# Greasy Patch, Histidine Rim: Designing a Minibinder for a HIT Family Protein

How does a small protein hold a surface that is oily in the middle and polar at the edge? That is the problem posed by this site on a HIT family protein from Actinomycetes. The family is named for its histidine triad motif. The binder is a 90-residue minibinder, and everything said here about structure or binding is a computer prediction, with nothing measured in the lab.

Target sequence: MDVIHDVPAQAECVFCEIIAGRAPAAVVREWPEVIAIRPLHPVTPGHTLVIPHAHVADVGTDPAVSARTMAAAAQLAGELASANVITSRGAAATQTVRHLHLHVVPRRRGDGLPLPWTPQRTARQTGGTR

Starting binder sequence: QLDFDEALRRAKRTKKLLLQLYDEDGFGDDGEQGAEERQRVVEEMLEIFLRRVIRELPDDLEELKRRFEENEIDRDLAELVLRVFREVKR

Modelled complex:
Amino acid sequence: MDVIHDVPAQAECVFCEIIAGRAPAAVVREWPEVIAIRPLHPVTPGHTLVIPHAHVADVGTDPAVSARTMAAAAQLAGELASANVITSRGAAATQTVRHLHLHVVPRRRGDGLPLPWTPQRTARQTGGTR
Amino acid sequence: QLDFDEALRRAKRTKKLLLQLYDEDGFGDDGEQGAEERQRVVEEMLEIFLRRVIRELPDDLEELKRRFEENEIDRDLAELVLRVFREVKR
Repeated sequence: MDVIHDVPAQAECVFCEIIAGRAPAAVVREWPEVIAIRPLHPVTPGHTLVIPHAHVADVGTDPAVSARTMAAAAQLAGELASANVITSRGAAATQTVRHLHLHVVPRRRGDGLPLPWTPQRTARQTGGTR
Repeated sequence: QLDFDEALRRAKRTKKLLLQLYDEDGFGDDGEQGAEERQRVVEEMLEIFLRRVIRELPDDLEELKRRFEENEIDRDLAELVLRVFREVKR
């Protein structure tokens, strides 16, 4: 069996490949069991993805892994004046990569990014071509 | 020493993974300018990977070109690989 150097055995997972050093990423910080990287198109300056080494599907799959991942995300968030920490479980929540990741999103007054309880971005709703 | 077919297989796979990363949990302009930005960003990151892999390949540009068809390398990826190959082997 000529398994490529996947660690763990999740060859089609971009985060597993990054953690194994086989795919490139802009690494921000590393912990023994967690890595933080820049997304390829961040929504705000300083947007970070915090990702456990363990290949677990989402925040509900293994609470102990989720807790360690959140502890790392909390360190990054604590260095920011304002931030959201967001994670998604399932396609209805827009998850496509089935490996837990937490978004640490720096916020500034007036940055225009919607949350479930804020007005939605009007440019997409009013100005776009159908 | 890495052979050309394995290097090209890894390049195709890495491009696919980077597209997944770009599309995950982010959003972008889904118009023509958004598609161009997506390609540019993915190719920048892919170039980092390619420089490492190509450094380990034989310096044989003509053999590399012959392997594109056999590995079904699309035009955009082929152009990127050739550019990086010429830069690394200079």

The target's oily center includes Val14, Phe15, Pro24, Ala25 and Leu40. Glu17 adds a negative charge on one side, while Thr96, His101 and His103 form a polar rim on another. The starting binder covers the center with helices 1 and 2 and reaches the rim with the loop after helix 1.

Each mutant below is built from the running best, which at first is the starting design. Mutations are carried forward only when the mutant is predicted to beat it.

## D25N + M45Q + R52Y

Problem: In the binder's loop, Asp25 hydrogen-bonds to the target's His103. Met45, on helix 2, packs against Pro24, Ala25 and Leu40, while Arg52 has no steady contact. Can amides replace the first two, with Tyr at 52?

Solution: The mutant comes out far behind in the prediction. Asn25 only grazes Pro39, His41 and His103, Gln45 keeps just Leu40, and Tyr52 finds nothing. Losing a negative charge beside a histidine may hurt, but the mutations were not separated.

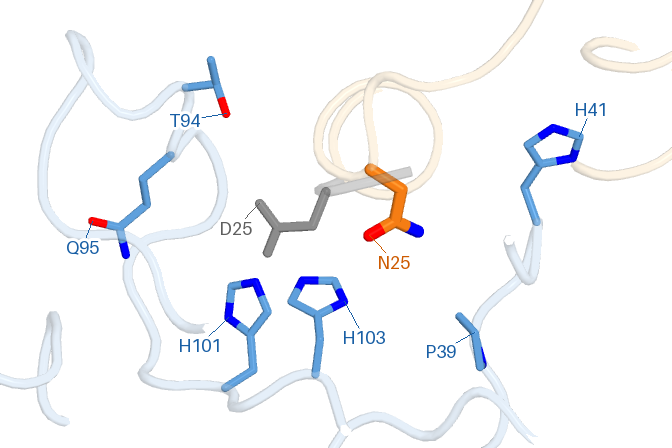
Close-up of D25N, with the old side chain in gray, the new one in orange, and target residues Pro39, His41, Thr94, Gln95, His101 and His103 in blue. The close-ups each come from a single predicted structure, whose polar contacts are dashed; the description keeps to bonds found in a majority of the models.

## E24W + F27L

Problem: Glu24 is a hub of the binder's loop, with hydrogen bonds to Thr96, His101 and the backbone of Thr96 and Val97. Phe27 lightly brushes His41 and Val43. Would a large aromatic at 24 and a slimmer side chain at 27 grip better?

Solution: Predicted affinity is much lower. Trp24 moves onto Pro39, His47 and His103, and Leu27 reaches His103, yet Arg13 loses Glu17 and Leu18 loses Pro24. Trp's bulk may be too much for this spot.

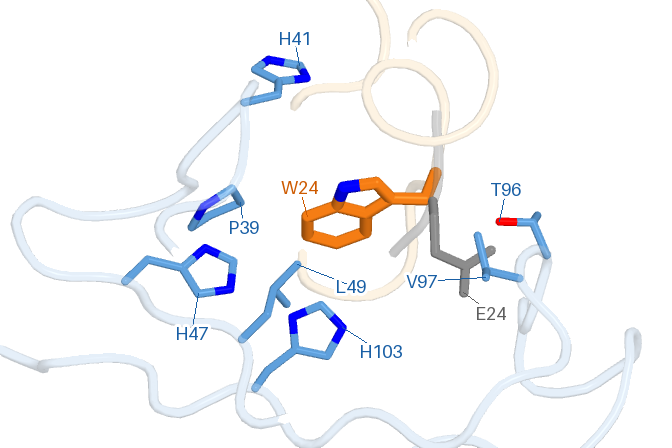
Close-up of E24W, with target residues Pro39, His41, His47, Leu49, Thr96, Val97 and His103.

## L18A + R52K

Problem: Leu18, on helix 1, packs against the target's Pro24. Arg52, on helix 2, makes no steady contact. How much does the leucine matter if Ala replaces it and Lys replaces Arg52?

Solution: This is expected to be a far weaker binder. The model no longer places the binder with confidence, so no new contacts can be read. Because Arg52 touched nothing, the likelier culprit is Ala18, too short to fill leucine's space.

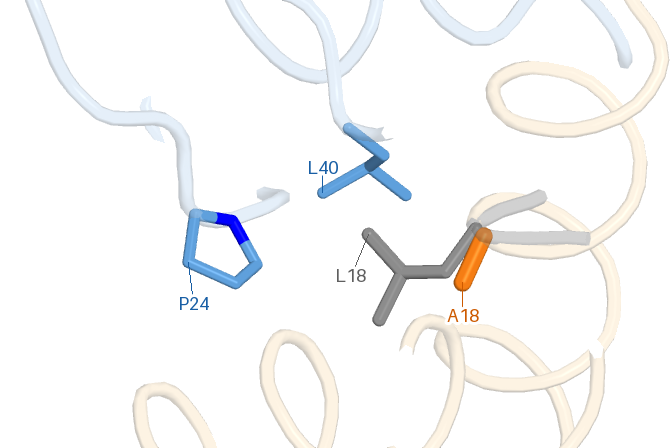
Close-up of L18A, with target residues Pro24 and Leu40.

## R13D + F27P + G31S

Problem: On helix 1, Arg13 forms a salt bridge with the target's Glu17. Phe27 has its light touch on His41 and Val43, and Gly31 is free of the target. What happens when Arg13 becomes Asp, alongside Pro27 and Ser31?

Solution: The three mutations together are predicted to weaken binding. None of the new residues has a steady target contact. Asp13 would face Glu17 with like charge, a plausible reason for the drop.

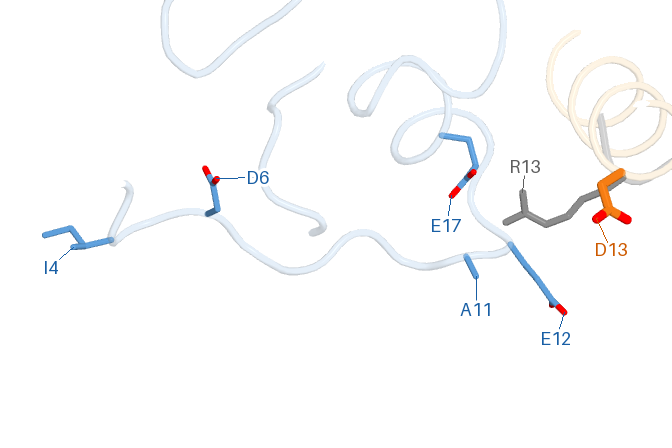
Close-up of R13D, with target residues Ile4, Asp6, Ala11, Glu12 and Glu17.

## L18A + F27K + M45G

Problem: Leu18 and Met45 both lean on Pro24, and Met45 also covers Ala25 and Leu40. Phe27 skims His41 and Val43. Can the interface survive Ala18, Lys27 and Gly45 at once?

Solution: The combination is predicted to be severely damaging, and the binder's placement becomes too uncertain to give contacts. Trimming two oily side chains probably strips cover from the target's nonpolar center, though Lys27 may contribute.

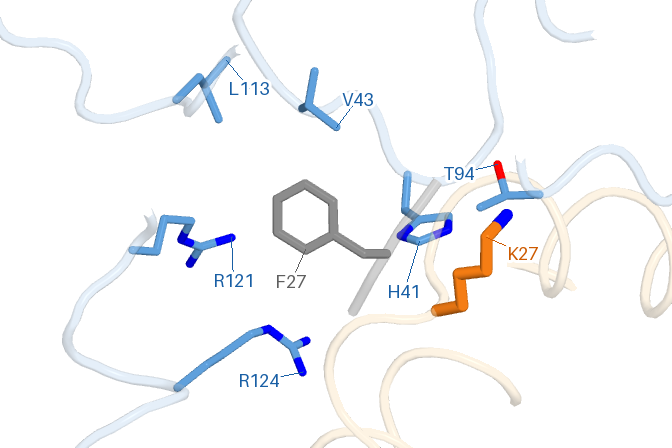
Close-up of F27K, laid onto the earlier design's pose, with target residues His41, Val43, Thr94, Leu113, Arg121 and Arg124.

## L18I + G28A + F49D

Problem: Leu18 and Phe49, from helices 1 and 2, both pack on the target's Pro24. Gly28, in the loop, touches nothing steadily. Would a reshaped Ile18, a loop Ala28 and a charged Asp49 be accepted?

Solution: Far behind the running best in the prediction, this mutant has no trustworthy pose. Asp49 would put a charge where an aromatic ring met proline, which may explain much of the loss, but Ile18 and Ala28 remain possible contributors.

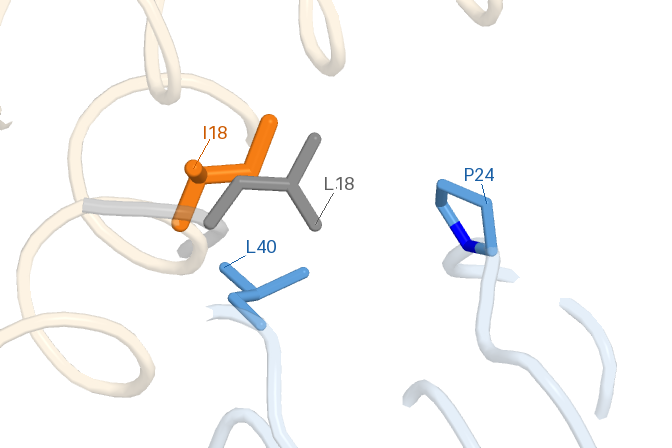
Close-up of L18I, with target residues Pro24 and Leu40.

## L17A + F27I

Problem: Leu17, on helix 1, packs against the target's Val14 and the side of Glu17. Phe27 barely meets His41 and Val43. Can both be trimmed, to Ala and Ile?

Solution: Predicted affinity falls sharply. Ala17 keeps Val14 but loses Glu17, and Ile27 makes no steady contact. A new hydrogen bond from Asp25's backbone to Thr96 does not make up for it. The smaller side chain at 17 probably leaves the target less well covered.

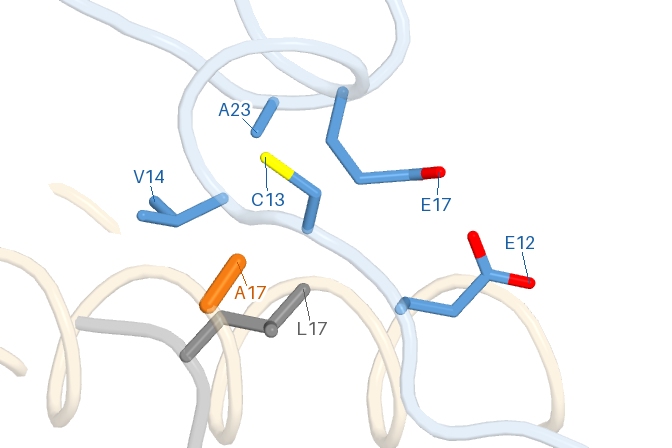
Close-up of L17A, with target residues Glu12, Cys13, Val14, Glu17 and Ala23.

## L17I + E24K + G28A

Problem: Leu17 covers Val14 and Glu17, Glu24 holds Thr96, Val97 and His101, and Gly28 stands clear of the target. Can the design take a branched Ile17, a reversed charge at 24 and Ala28?

Solution: No: the mutant is predicted to be heavily damaged, and its interface cannot be modelled with confidence. Replacing an acid with a base beside His101 is a likely source of trouble, but the other two mutations cannot be cleared.

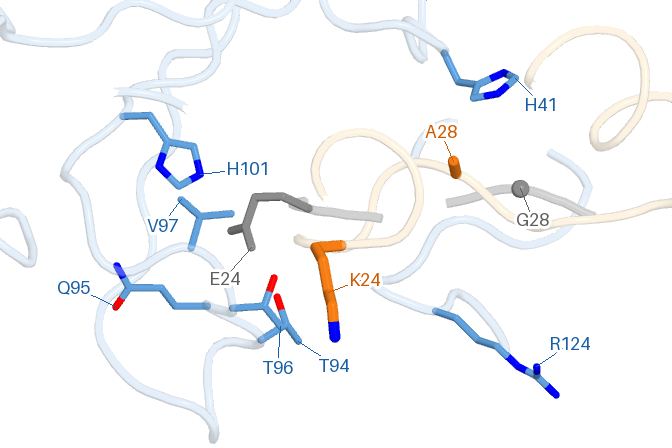
Close-up of E24K and G28A, with target residues His41, Thr94, Gln95, Thr96, Val97, His101 and Arg124.

## F27P + M45E

Problem: Phe27 lies lightly near His41 and Val43, and Met45 spreads over Pro24, Ala25 and Leu40. Could Pro27 and an acidic Glu45 do these jobs?

Solution: This mutant is expected to be a weaker binder. Pro27 packs on His41, and Glu45 keeps Pro24 and Leu40 while its side chain hydrogen-bonds to the backbone of Ala25. The contacts look respectable, so the cost may lie in placing a charge on a mostly nonpolar patch.

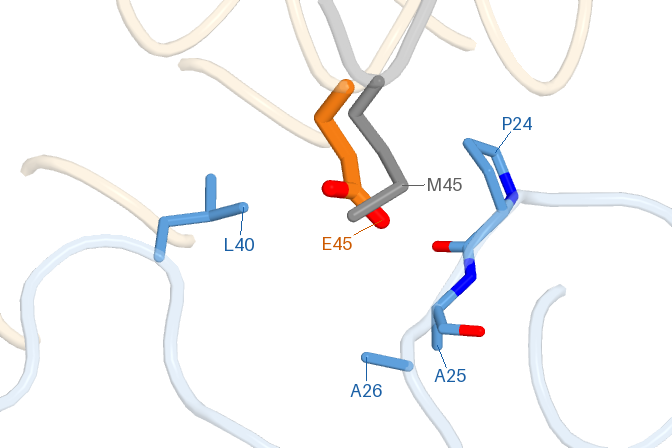
Close-up of M45E, with target residues Pro24, Ala25, Ala26 and Leu40.

## L21I + D25N + G28A

Problem: Leu21 sits centrally on helix 1, against the target's Val14, Phe15 and Leu40. Asp25 bonds to His103, while Gly28 is idle. What if they become Ile, Asn and Ala?

Solution: Binding is predicted to weaken greatly, with no dependable pose to inspect. As in the earlier D25N mutant, the negative charge near His103 is gone, a possible cause that L21I and G28A leave unproven.

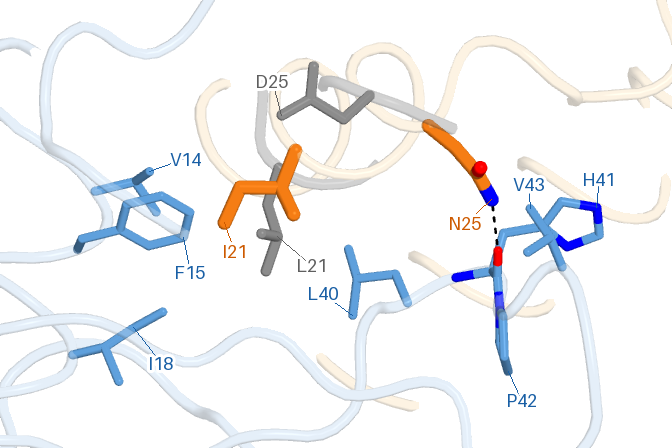
Close-up of L21I and D25N, with target residues Val14, Phe15, Ile18, Leu40, His41, Pro42 and Val43.

## T14W + E24H + D25S

Problem: Thr14, on helix 1, packs on Pro24. Glu24 and Asp25 supply the loop's hydrogen bonds to the histidine rim. Can Trp14 add surface while His24 and Ser25 take over at the rim?

Solution: The mutant ranks far behind in the prediction, and the model is unsure where the binder sits. Two acids beside the target's histidines have vanished together, which could well be costly; the effect of Trp14 stays hidden.

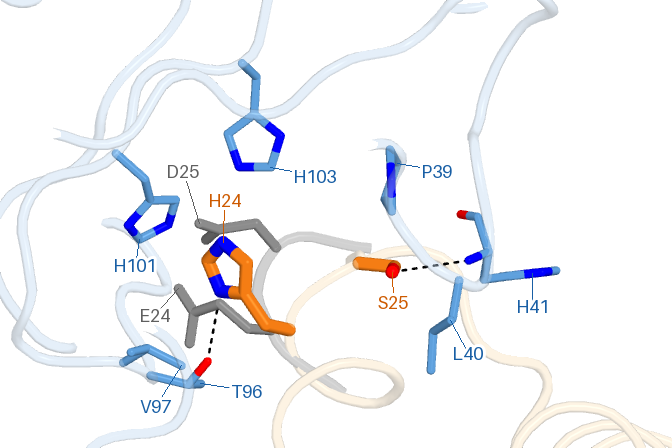
Close-up of E24H and D25S, with target residues Pro39, Leu40, His41, Thr96, Val97, His101 and His103.

## L61P + L64I

Problem: Leu61 and Leu64 lie on helix 3, with no steady target contact. Does changing them to Pro and Ile matter to the interface?

Solution: The pair is predicted to be tolerated, with affinity about level, so the running best stays in place. Neither new residue meets the target, although Asp25's side chain gains a hydrogen bond to the backbone of His41. Distance from the target probably explains the small effect.

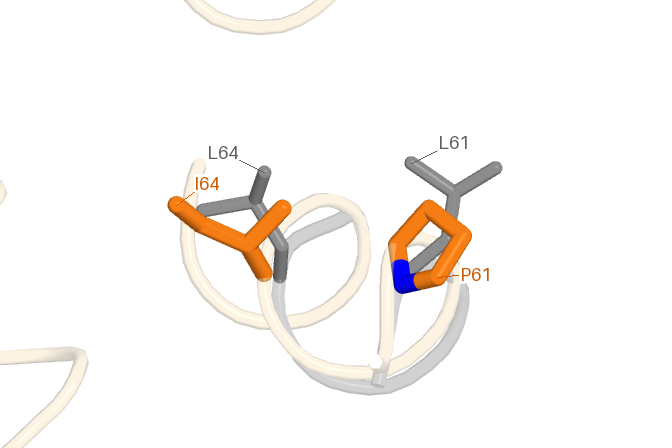
Close-up of L61P and L64I, with no target residue near enough to be drawn.

## L17Y + L18I

Problem: Neighbors on helix 1, Leu17 packs on Val14 and Glu17, and Leu18 on Pro24. Can a larger, aromatic Tyr17 work beside a branched Ile18?

Solution: It is expected to be a much weaker binder, again without a reliable pose. Tyr17 may simply be too large here, but Ile18 changed as well, so the blame cannot be assigned.

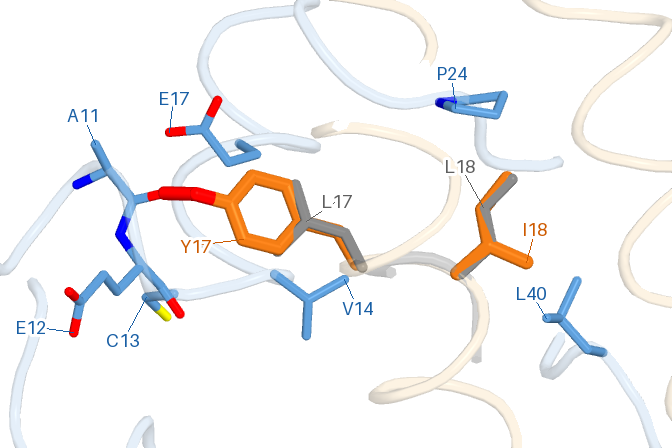
Close-up of L17Y and L18I, with target residues Ala11, Glu12, Cys13, Val14, Glu17, Pro24 and Leu40.

## E24T + F27I

Problem: Glu24 has its hydrogen bonds to Thr96, His101 and nearby backbone, and Phe27 its faint touch on His41 and Val43. What if the acid becomes a small, neutral Thr, and the ring becomes Ile?

Solution: The mutant comes out ahead in the prediction, and both mutations are carried forward. Thr24 packs only on His101, but Ile27 now packs firmly on His41 and Val43. Gln20 also gains Val14 and Val97, with a side-chain hydrogen bond to Val14's backbone, while Leu21 loses Phe15. Thr's small size may let the loop settle closer, though the pair shares the credit.

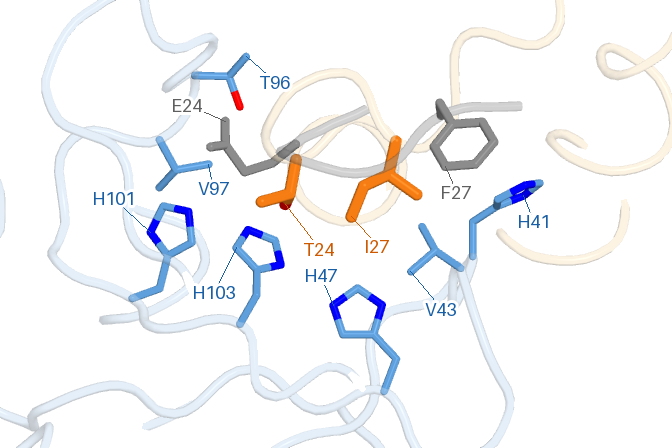
Close-up of E24T and F27I, with target residues His41, Val43, His47, Thr96, Val97, His101 and His103.

## L17M + D23T + F49Y

Problem: In the new running best, Leu17 packs on Glu12, Val14 and Glu17. Asp23, at the end of helix 1, skims Thr96, and Phe49 packs on Pro24. Are Met, Thr and Tyr fair substitutes?

Solution: Together they are predicted to be strongly damaging. Met17 keeps all its partners, Thr23 still skims Thr96, and Tyr49 even adds Arg22. Elsewhere, Arg13 loses its packing on Glu17 and Gln20 its hold on Val14. These contacts do not explain so large a drop.

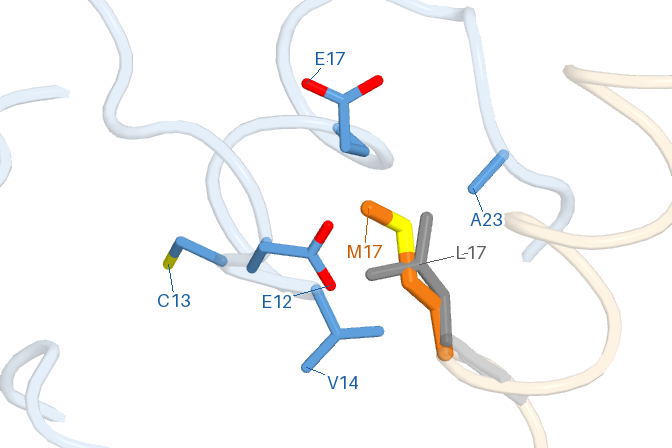
Close-up of L17M, with target residues Glu12, Cys13, Val14, Glu17 and Ala23.

## Q20D + L21Y + D30E

Problem: Gln20 packs on Val14 and Val97 and hydrogen-bonds to Val14's backbone. Leu21 packs on Val14 and Leu40, and Asp30, in the loop, grazes His41. Can Asp20, Tyr21 and Glu30 improve on them?

Solution: The trio is predicted to be advantageous, and all three mutations join the running best. Asp20 merely grazes its old partners and Glu30 touches nothing steadily. Tyr21, however, packs on Val14, Ile18, Ala25, Ile37, Pro39 and Leu40, and its side chain hydrogen-bonds to the backbone of Arg38. A larger aromatic with a polar hydroxyl plausibly suits this mixed surface, but it was not tested alone.

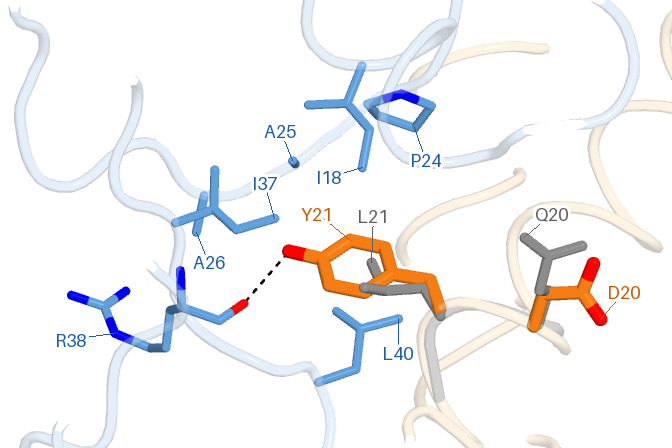
Close-up of L21Y and Q20D, with target residues Ile18, Pro24, Ala25, Ala26, Ile37, Arg38 and Leu40.

## The overall best

The best design overall carries Q20D, L21Y, E24T, F27I and D30E. It is predicted to bind more strongly than the start, through a confidently modelled interface.

Final binder sequence: QLDFDEALRRAKRTKKLLLDYYDTDGIGDEGEQGAEERQRVVEEMLEIFLRRVIRELPDDLEELKRRFEENEIDRDLAELVLRVFREVKR

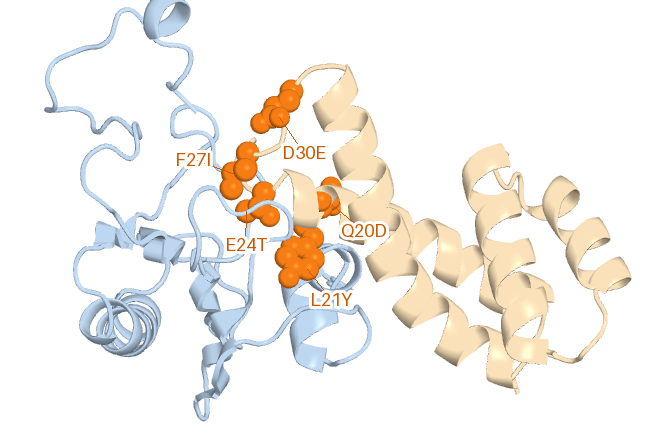
The whole final complex, with the target in pale blue, the binder in pale orange, and side chains that differ from the start as orange spheres.

## What this target wants from a binder

The predictions favor an oily core on two helices. Leu17 and Leu18 are best kept: every mutant that changed either fell far behind, though always with other mutations present. Met45 and Phe49 also look worth keeping over Pro24 and its neighbors; polar, charged or missing side chains at 45 fared badly, as did Asp and Tyr at 49, again in combinations.

Position 21 favors a broad aromatic that can also hydrogen-bond: Tyr appears in a winning trio, Ile in a losing one. At 13, a positive charge facing Glu17 is the sensible choice, since the mutant with Asp there was predicted to be weaker.

At the histidine rim, the two loop positions differ. Asp25 seems best left acidic, as the mutants with Asn or Ser all ranked far behind. In the final model it bonds to His101, His103 and Thr96. Position 24 does not need its acid: small, neutral Thr features in a winning pair, whereas Trp, Lys and His appear only in losing mutants. Ile27 works beside Thr24 but did not rescue L17A, so its value seems to depend on its surroundings.

What to avoid, then, is shaving the oily core, placing charge within it, or crowding the rim with bulk or positive charge. Helix 3 positions 61 and 64, far from the target, offer little to gain.